Client: A phenylalanine on a loop, beside a row of aromatic strand residues, marks this site on a glyoxalase superfamily protein from Actinomycetes.

The target is: MSAEDRPHAEEVVPILRVRDAGVAVRWYARLGFVQQWEHRFEPGFPVFTEVARGRVRLYLSEHEGDARPDTLVYLRVADVDAVAAEFGVHPEQAPWGPELELRDPDGNRLRVGPVGA

The starting minibinder is: SKFMERAKRRAEREIKKKKLPYRVEIKKDKKGNLYLEFIDLKTGKSAKLSEIFLRKVGAKWAFKKLFDYLARR

Structure prediction before any mutation:
């Protein structure tokens, strides 16, 4: 399946603006995202890349104009406390479970909460 | 591949419609991965759109992105 996406589920893939894809990929790896591929029109051009955590995919773009800075994304994970421990933060306790918010190196915000219960 | 031939024809239609000075060909890299090579007929410079980029983001957006960038260059 690496050469072609199968058309069996609709999805949304947020595009986040980043200044340096290498720095951003390393940061998202702390959240368990793994870089899938990257693209550059030619040497010296901005990078466009995909990172994935299971079925969750994000695009990270160095291209000016692809996305506004400070984009907010809500990420639902199975283990919010594991994310909190990785980043050394204390989650807030909401009626549906723990929640926290992270900032990536470019100012994009990831609000992290539990998968549905 | 049928996907890349279709992508090439879409690119050729867009180039003709907008009267852009580009030629496009299907090429293969050292690892055997396919891409479209766009050659600027005025400057001789080239740029590429990989098959994986075309499949992941769609041909329409990929062409717009490339042509917008080349127009600013």
């Amino acid at each position: 399946m690496s050469a072609e996406d199968r058309p069996h589920a609709e999805e949304v893939v947020p595009i986040l603006r980043v200044r340096d894809a290498g720095v951003a990929v390393r940061w998202y790896a702390r959240l368990g995202f793994v870089q899938q591929w990257e693209h550059r029109f030619e040497p010296g051009f901005p990078v466009f890349t995909e990172v994935a955590r299971g079925r969750v995919r994000l695009y990270l773009s160095e291209h000016e104009g692809d996305a506004r800075p400070d984009t907010l994304v809500y990420l639902r994970v199975a283990d919010v406390d594991a994310v909190a421990a990785e980043f050394g933060v204390h989650p807030e306790q909401a009626p549906w479970g723990p929640e926290l918010e992270l900032r990536d190196p470019d100012g994009n915000r990831l609000r992290v909460g539990p998968v549905g219960a | 591949s049928k996907f890349m031939e279709r992508a090439k024809r879409r690119a050729e239609r867009e180039i003709k419609k907008k009267k852009l000075p580009y030629r496009v060909e299907i090429k293969k890299d050292k690892k055997g991965n396919l891409y479209l090579e766009f050659i600027d007929l005025k400057t001789g410079k080239s740029a590429k759109l990989s098959e994986i980029f075309l499949r992941k983001v769609g041909a329409k957006w990929a062409f717009k992105k490339l042509f917008d960038y080349l127009a600013r260059r």

Consultant: Every structure and outcome here is computed, with predicted complexes judged at their interface, and none is measured. Mutations are always in the binder, and residues with three-letter names are the target's unless I say otherwise. Each step modifies the incumbent, the best design so far.

Client: Take S50T/K56Y. The serine hydrogen-bonds to His39. The lysine touches Trp37, salt-bridges Glu50, lies near Arg57 and has a backbone hydrogen bond with Tyr59.

Consultant: Computed binding goes down sharply, with no reliable placement of the binder. Losing the charge that pairs with Glu50 may contribute.

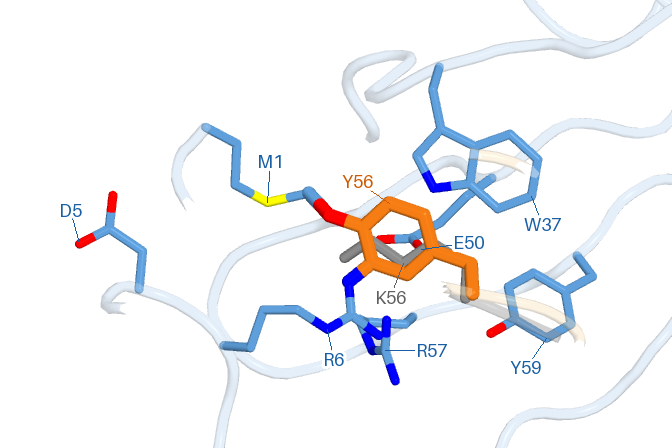
K56Y near target Trp37, Glu50, Arg57 and Tyr59, with the old side chain gray, the new one orange and target residues blue. Each close-up shows one of several predicted models, with close polar atoms joined by dashes; the description keeps to bonds found in a majority of the models.

Client: What about K48R/K56R/W61F/L66I? Position 48 shares a backbone hydrogen bond with Phe41, 56 pairs with Glu50, 61 touches Phe48 and Asp66, and 66 touches Phe41.

Consultant: These send computed binding down. Each swap is conservative, yet the complex becomes too uncertain for contacts to explain why.

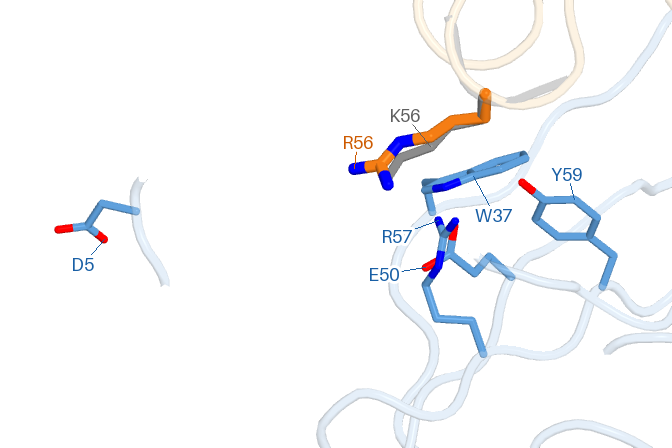
K56R among target Trp37, Glu50, Arg57 and Tyr59.

Client: And S50P/F53L/W61R/L66A? The serine bonds to His39, the phenylalanine spans Trp37, His39, Phe41 and Phe48, the tryptophan meets Phe48 and Asp66, and the leucine meets Phe41.

Consultant: Computed binding goes up, making this the incumbent. Proline rests on His39, leucine keeps Trp37 and His39, arginine has no stable partner, and alanine still touches Phe41. Binder Ala47 gains Phe41 and binder Tyr69 hydrogen-bonds to Glu42, while the backbone bond to Phe41 and binder Arg73's salt bridge disappear. Smaller side chains may let the target loop settle differently.

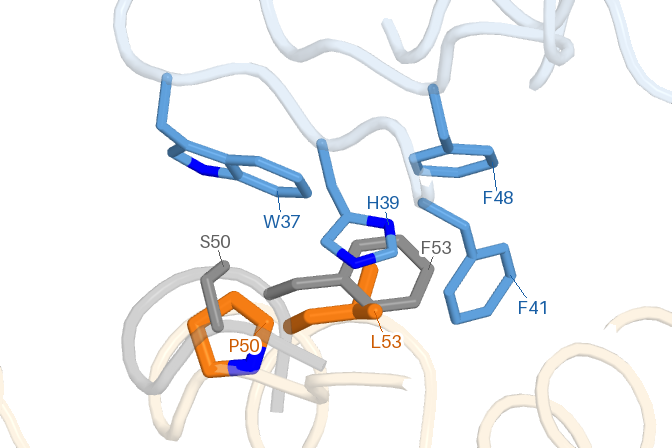
F53L and S50P beside target Trp37, His39, Phe41 and Phe48.

Client: How does I52S/Y69R fare? The isoleucine touches Trp37, while the tyrosine lies against Phe41, Glu42 and Phe45.

Consultant: Computed binding falls steeply, and no dependable complex emerges. Both mutations put polar groups where nonpolar surface covers target rings, a plausible cost.

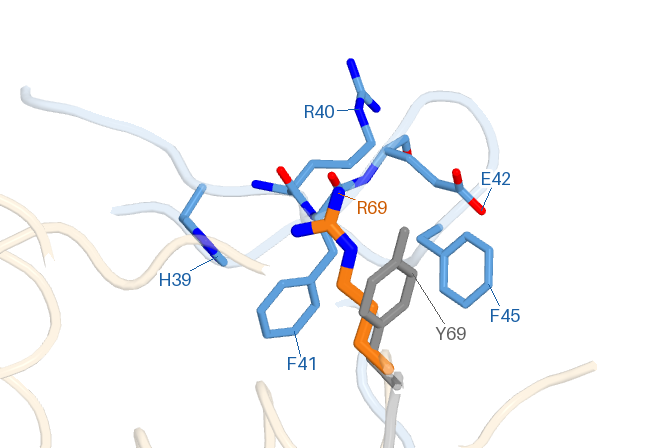
Y69R, overlaid on the incumbent's pose, near target Phe41, Glu42 and Phe45.

Client: Consider P50Q/K65I/A66Y/Y69M. Proline touches His39 and the other three touch Phe41, with the lysine also pairing with Asp66 and the tyrosine bonding to Glu42.

Consultant: Down goes computed binding. Glutamine keeps His39, isoleucine reaches Phe41, Phe48, His63 and Asp66, the new tyrosine touches Phe41, and methionine meets Phe41 and Phe45. The added packing may not repay the lost polar bonds to Asp66 and Glu42.

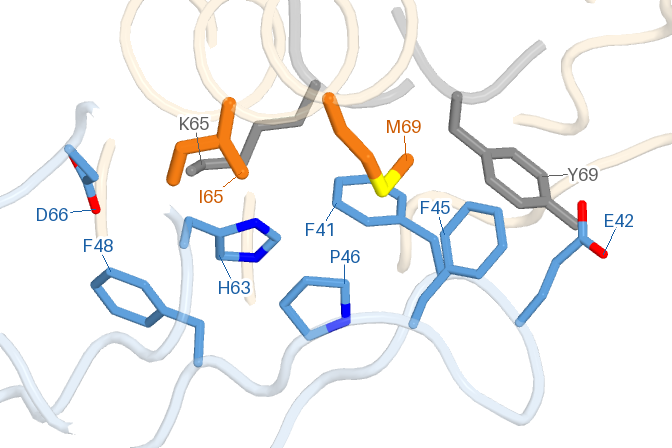
K65I and Y69M with target Phe41, Glu42, Phe45, His63 and Asp66.

Client: What of K48L/K65I? The first lysine has a backbone hydrogen bond with His39, and the second contacts Phe41 and Asp66.

Consultant: There is a large drop in computed binding, and the binder's position is unresolved. Isoleucine cannot make a polar bond to Asp66, though either mutation could be responsible.

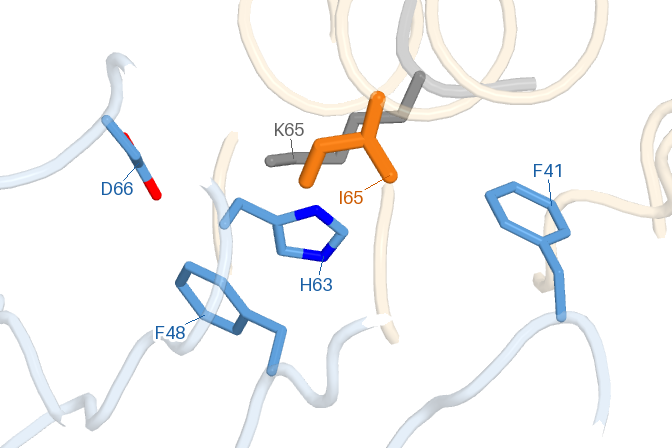
K65I near target Phe41, Phe48, His63 and Asp66.

Client: And V57A/K65Y? The valine sits on Phe48, and the lysine touches Phe41 and salt-bridges Asp66.

Consultant: This step takes computed binding up, and both mutations carry forward. Alanine keeps Phe48, while tyrosine lies against Phe41, Phe48 and His63 and hydrogen-bonds to Asp66. Binder Arg61 now supplies the salt bridge to Asp66. Wider packing with that carboxylate still satisfied probably helps.

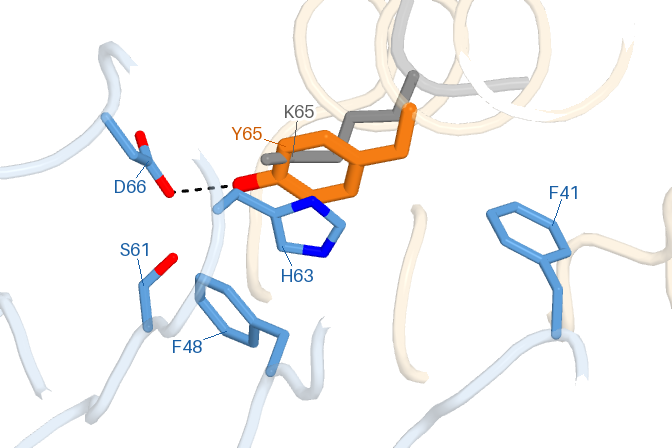
K65Y amid target Phe41, Phe48, His63 and Asp66.

Client: What does F3M/E51T/I52V/K56E do? Positions 3 and 51 lack steady contacts, 52 touches Trp37, and 56 touches Trp37 and Tyr59 while pairing with Glu50.

Consultant: It brings computed binding down. Valine retains Trp37. Glutamate salt-bridges Arg57 and hydrogen-bonds to Tyr59, but sits near Glu50, so repulsion may outweigh those gains.

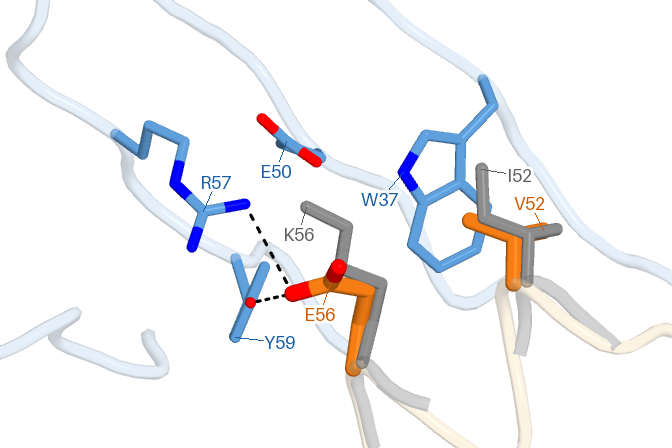
K56E and I52V beside target Trp37, Glu50, Arg57 and Tyr59.

Client: Take A47W/L53N/A57L/Y69L. Position 47 touches Phe41; 53 touches Trp37, His39 and Phe48; 57 touches Phe48; and 69 covers Phe41, Glu42 and Phe45.

Consultant: Computed binding goes far down, without a credible docked arrangement. Crowding where the alanines sit, a polar asparagine among rings and the missing tyrosine are all possible causes.

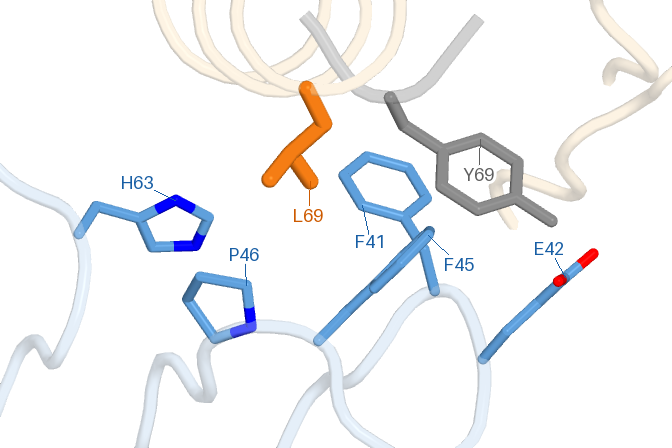
Y69L near target Phe41, Glu42 and Phe45.

Client: How about K56R/A57E/Y65F/Y69R? In order, the old residues' partners include Glu50, Phe48, Asp66 and Glu42.

Consultant: Computed binding plunges, leaving no trustworthy contacts to read. A charge placed against Phe48 could hurt, as could removing both tyrosine hydroxyls.

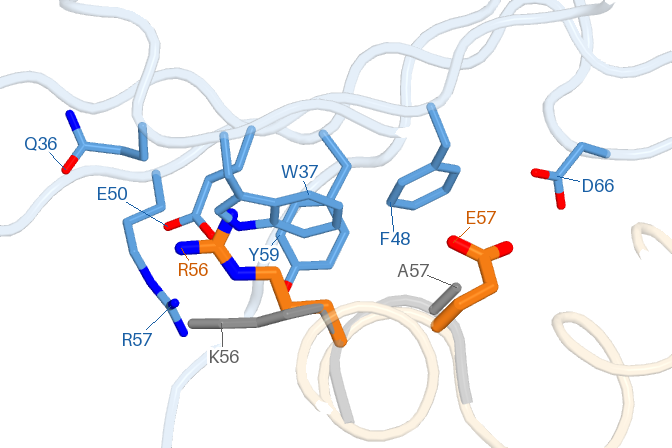
K56R and A57E, superimposed on the incumbent's pose, with target Trp37, Phe48, Glu50 and Tyr59.

Client: And R55Y/R61T/A66M/Y69N? Position 55 has no steady partner, 61 pairs with Asp66, 66 touches Phe41, and 69 bonds to Glu42.

Consultant: The loss in computed binding is large, and the binder shifts. Tyrosine stays unengaged, threonine meets Phe48, methionine meets Phe41, and asparagine touches Phe41 and Phe45, perhaps too short to reach Glu42. Binder Ile52 also leaves Trp37, suggesting disruption across the site.

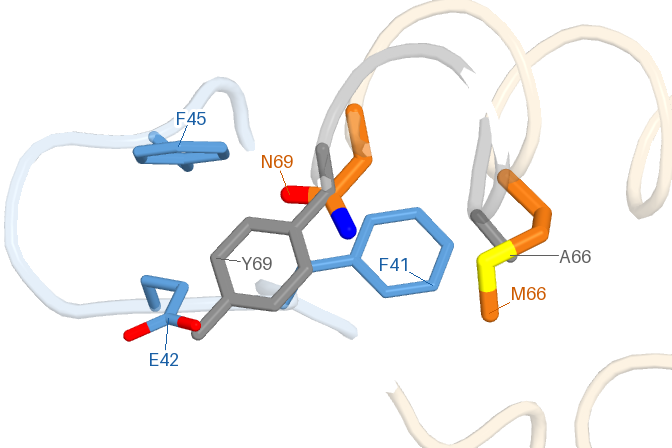
Y69N and A66M against target Phe41, Glu42 and Phe45.

Client: What happens with K56R/R61D/A66I/Y69R? Those positions contact Glu50, Asp66, Phe41 and Glu42, respectively.

Consultant: Computed binding goes down heavily, and the model cannot place the binder with confidence. Aspartate might repel Asp66, and Y69R again accompanies a large loss, though never on its own.

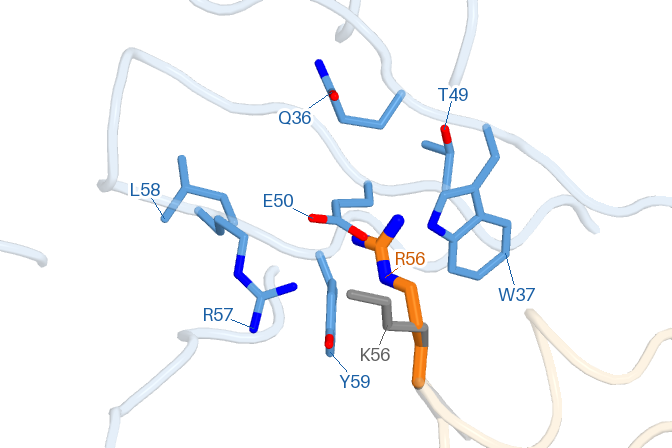
K56R, laid over the incumbent's pose, near target Trp37, Glu50, Arg57 and Tyr59.

Client: Consider P50S/L53F/R61S/Y65F. Proline rests on His39, leucine touches Trp37, His39 and Phe48, and both arginine and tyrosine bond to Asp66.

Consultant: Together they move computed binding down. Neither serine holds a contact, while both phenylalanines preserve their predecessors' packing. The likely costs are less cover on His39 and the loss of both polar bonds to Asp66.

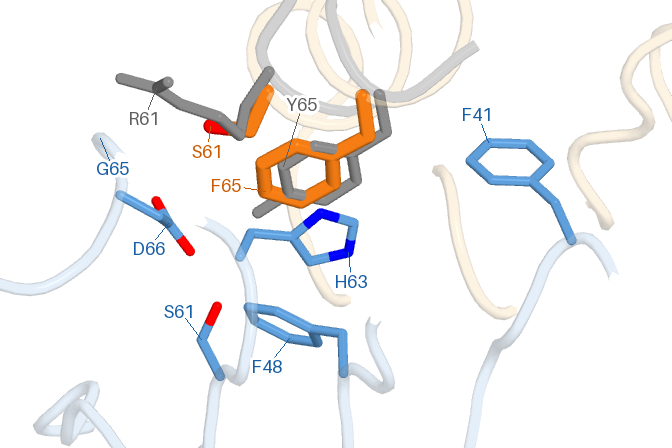
Y65F and R61S near target Phe41, Phe48, His63 and Asp66.

Client: What about just P50S/K56R, replacing the proline on His39 and the lysine paired with Glu50?

Consultant: Computed binding goes down here too. Serine only grazes His39, and arginine touches Trp37 and Tyr59 without the salt bridge. Binder Ala66 also loses Phe41. Positive charge alone apparently does not secure the pairing with Glu50.

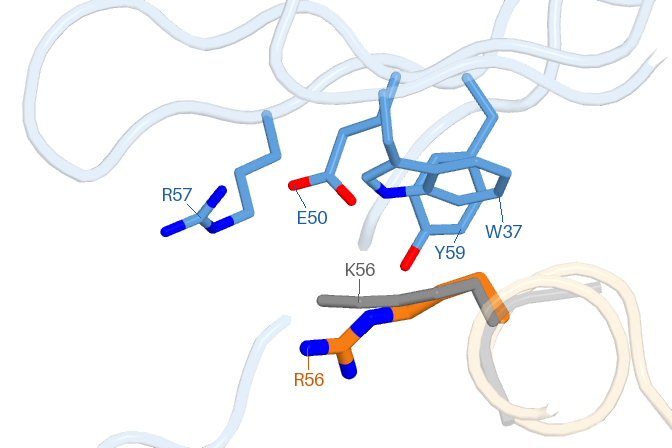
K56R beside target Trp37, Glu50, Arg57 and Tyr59.

Client: And S1R/K48R/P50H/Y65G? Position 1 has no steady partner, 48 and 50 engage His39, and 65 contacts Phe41, Phe48, His63 and Asp66.

Consultant: A steep fall in computed binding comes with a shifted binder. Positions 1 and 50 hold nothing, 48 brushes Phe41, and glycine scarcely reaches Phe41, Phe45 and His63. The Glu50 salt bridge also goes. Removing the tyrosine ring plausibly takes away a support.

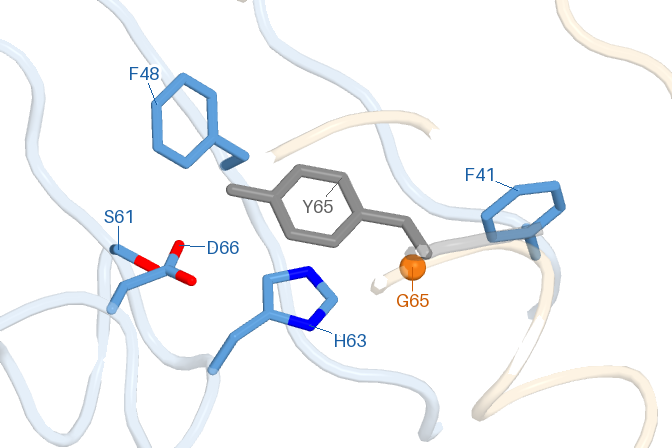
Y65G among target Phe41, Phe48, His63 and Asp66.

Client: How does R55E/R61F compare? The first arginine has no lasting contact, and the second salt-bridges Asp66.

Consultant: Computed binding stays about level, so the incumbent stands. Neither new residue engages the target steadily. That salt bridge seems dispensable, perhaps because binder Tyr65 still bonds to Asp66.

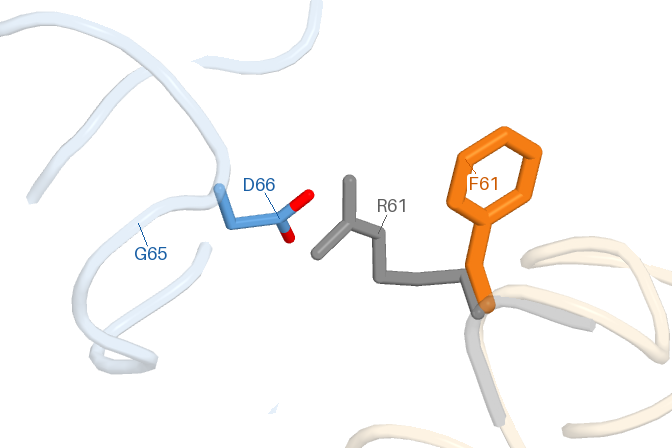
R61F near target Gly65 and Asp66.

Client: Take F3Y/K48L/P50A/R72K. Position 3 lacks a partner, 48 has its backbone bond with His39, 50 rests on His39, and 72 touches Phe45.

Consultant: Computed binding goes down a long way. Tyrosine remains unengaged and leucine keeps the backbone bond, while alanine and lysine only skim His39 and Phe45, respectively. These modest contact changes do not fully explain so large a drop.

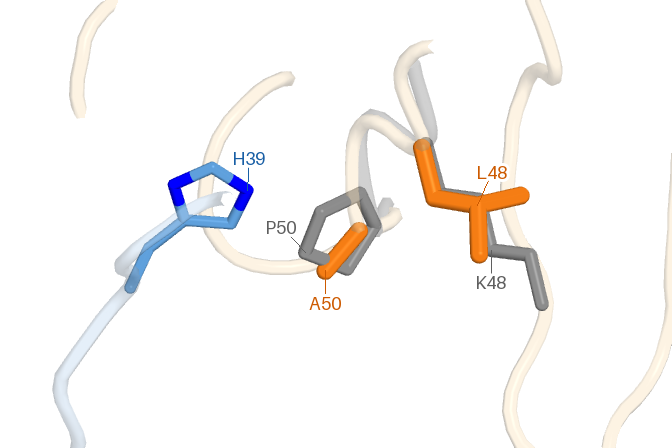
K48L and P50A beside target His39.

Client: What of F3A/L49V/A66V/Y69H? Position 3 makes no steady contact, 49 and 66 touch Phe41, and 69 covers the loop and bonds to Glu42.

Consultant: This step lowers computed binding. Alanine has no partner, and both valines keep Phe41. Histidine touches Phe41, Glu42 and Phe45 but lacks the hydrogen bond, which may account for part of the loss.

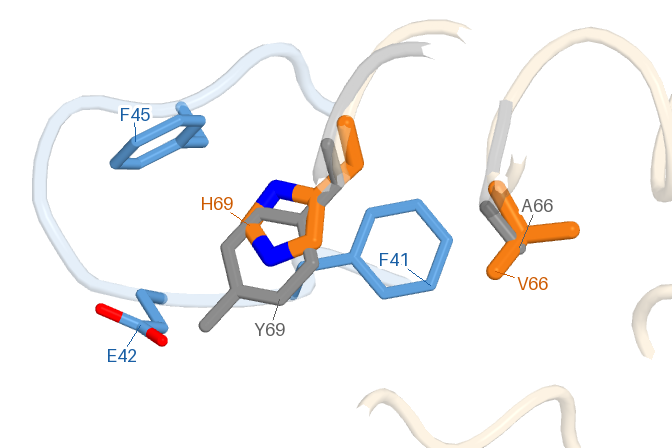
Y69H and A66V with target Phe41, Glu42 and Phe45.

Client: And L53F/A57V/R61W/Y65K? Leucine touches Trp37, His39 and Phe48, alanine touches Phe48, and arginine and tyrosine bond to Asp66.

Consultant: Computed binding goes up, giving a new incumbent. Phenylalanine and valine keep the same partners, and tryptophan has no stable one. Lysine lies along Phe41, Phe48 and His63 and salt-bridges Asp66. Fuller packing at 53 and 57 and that charge pair may both contribute.

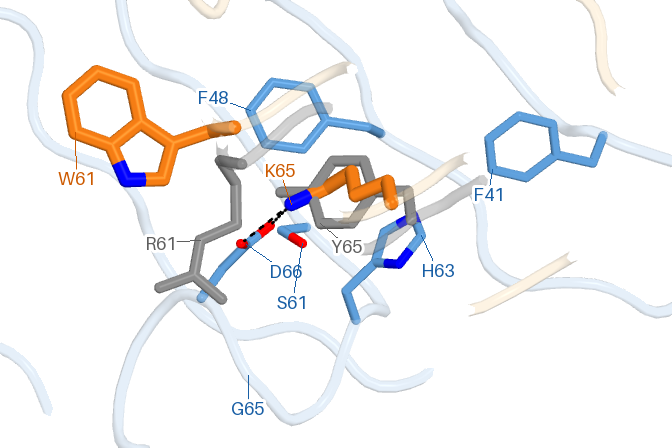
Y65K and R61W near target Phe41, Phe48, His63 and Asp66.

Client: Which design ranks highest overall?

Consultant: That one, whose sequence is: SKFMERAKRRAEREIKKKKLPYRVEIKKDKKGNLYLEFIDLKTGKSAKLPEIFLRKVGAKWAFKKAFDYLARR

Its computed binding is far above the start's. Because positions 53, 57, 61 and 65 have their starting residues again, it differs only by S50P/L66A. The gain belongs to that pair, though no variant separates their shares.

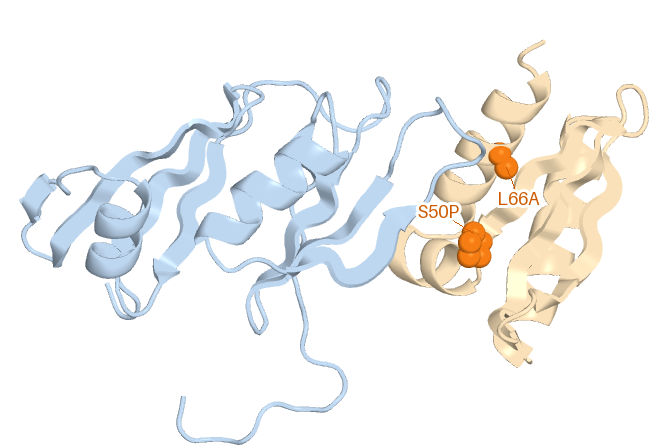
The whole final complex, with the target pale blue, the binder pale orange and the side chains that differ from the start as orange spheres.

Client: So what does this target want from a binder?

Consultant: The predictions favor nonpolar cover for its aromatic strand residues: proline at binder position 50 on His39, isoleucine at 52 on Trp37, valine at 57 on Phe48, and phenylalanine at 53 across all three. Around Phe41 they favor alanines at 47 and 66, with leucine at 49.

They also favor side chains that pack against rings while reaching an acid: lysine at 56 for Glu50, tyrosine at 69 for Glu42, and lysine at 65 for Asp66, where tyrosine can also serve. Position 61 appears more tolerant.

Avoid replacing the proline at 50, the lysine at 56 or the tyrosine at 69, putting polar residues at 52, 53 or 57, or leaving 65 unable to bond to Asp66. Computed binding goes down in every such variant, although each carries several mutations, so the blame on any one is an inference.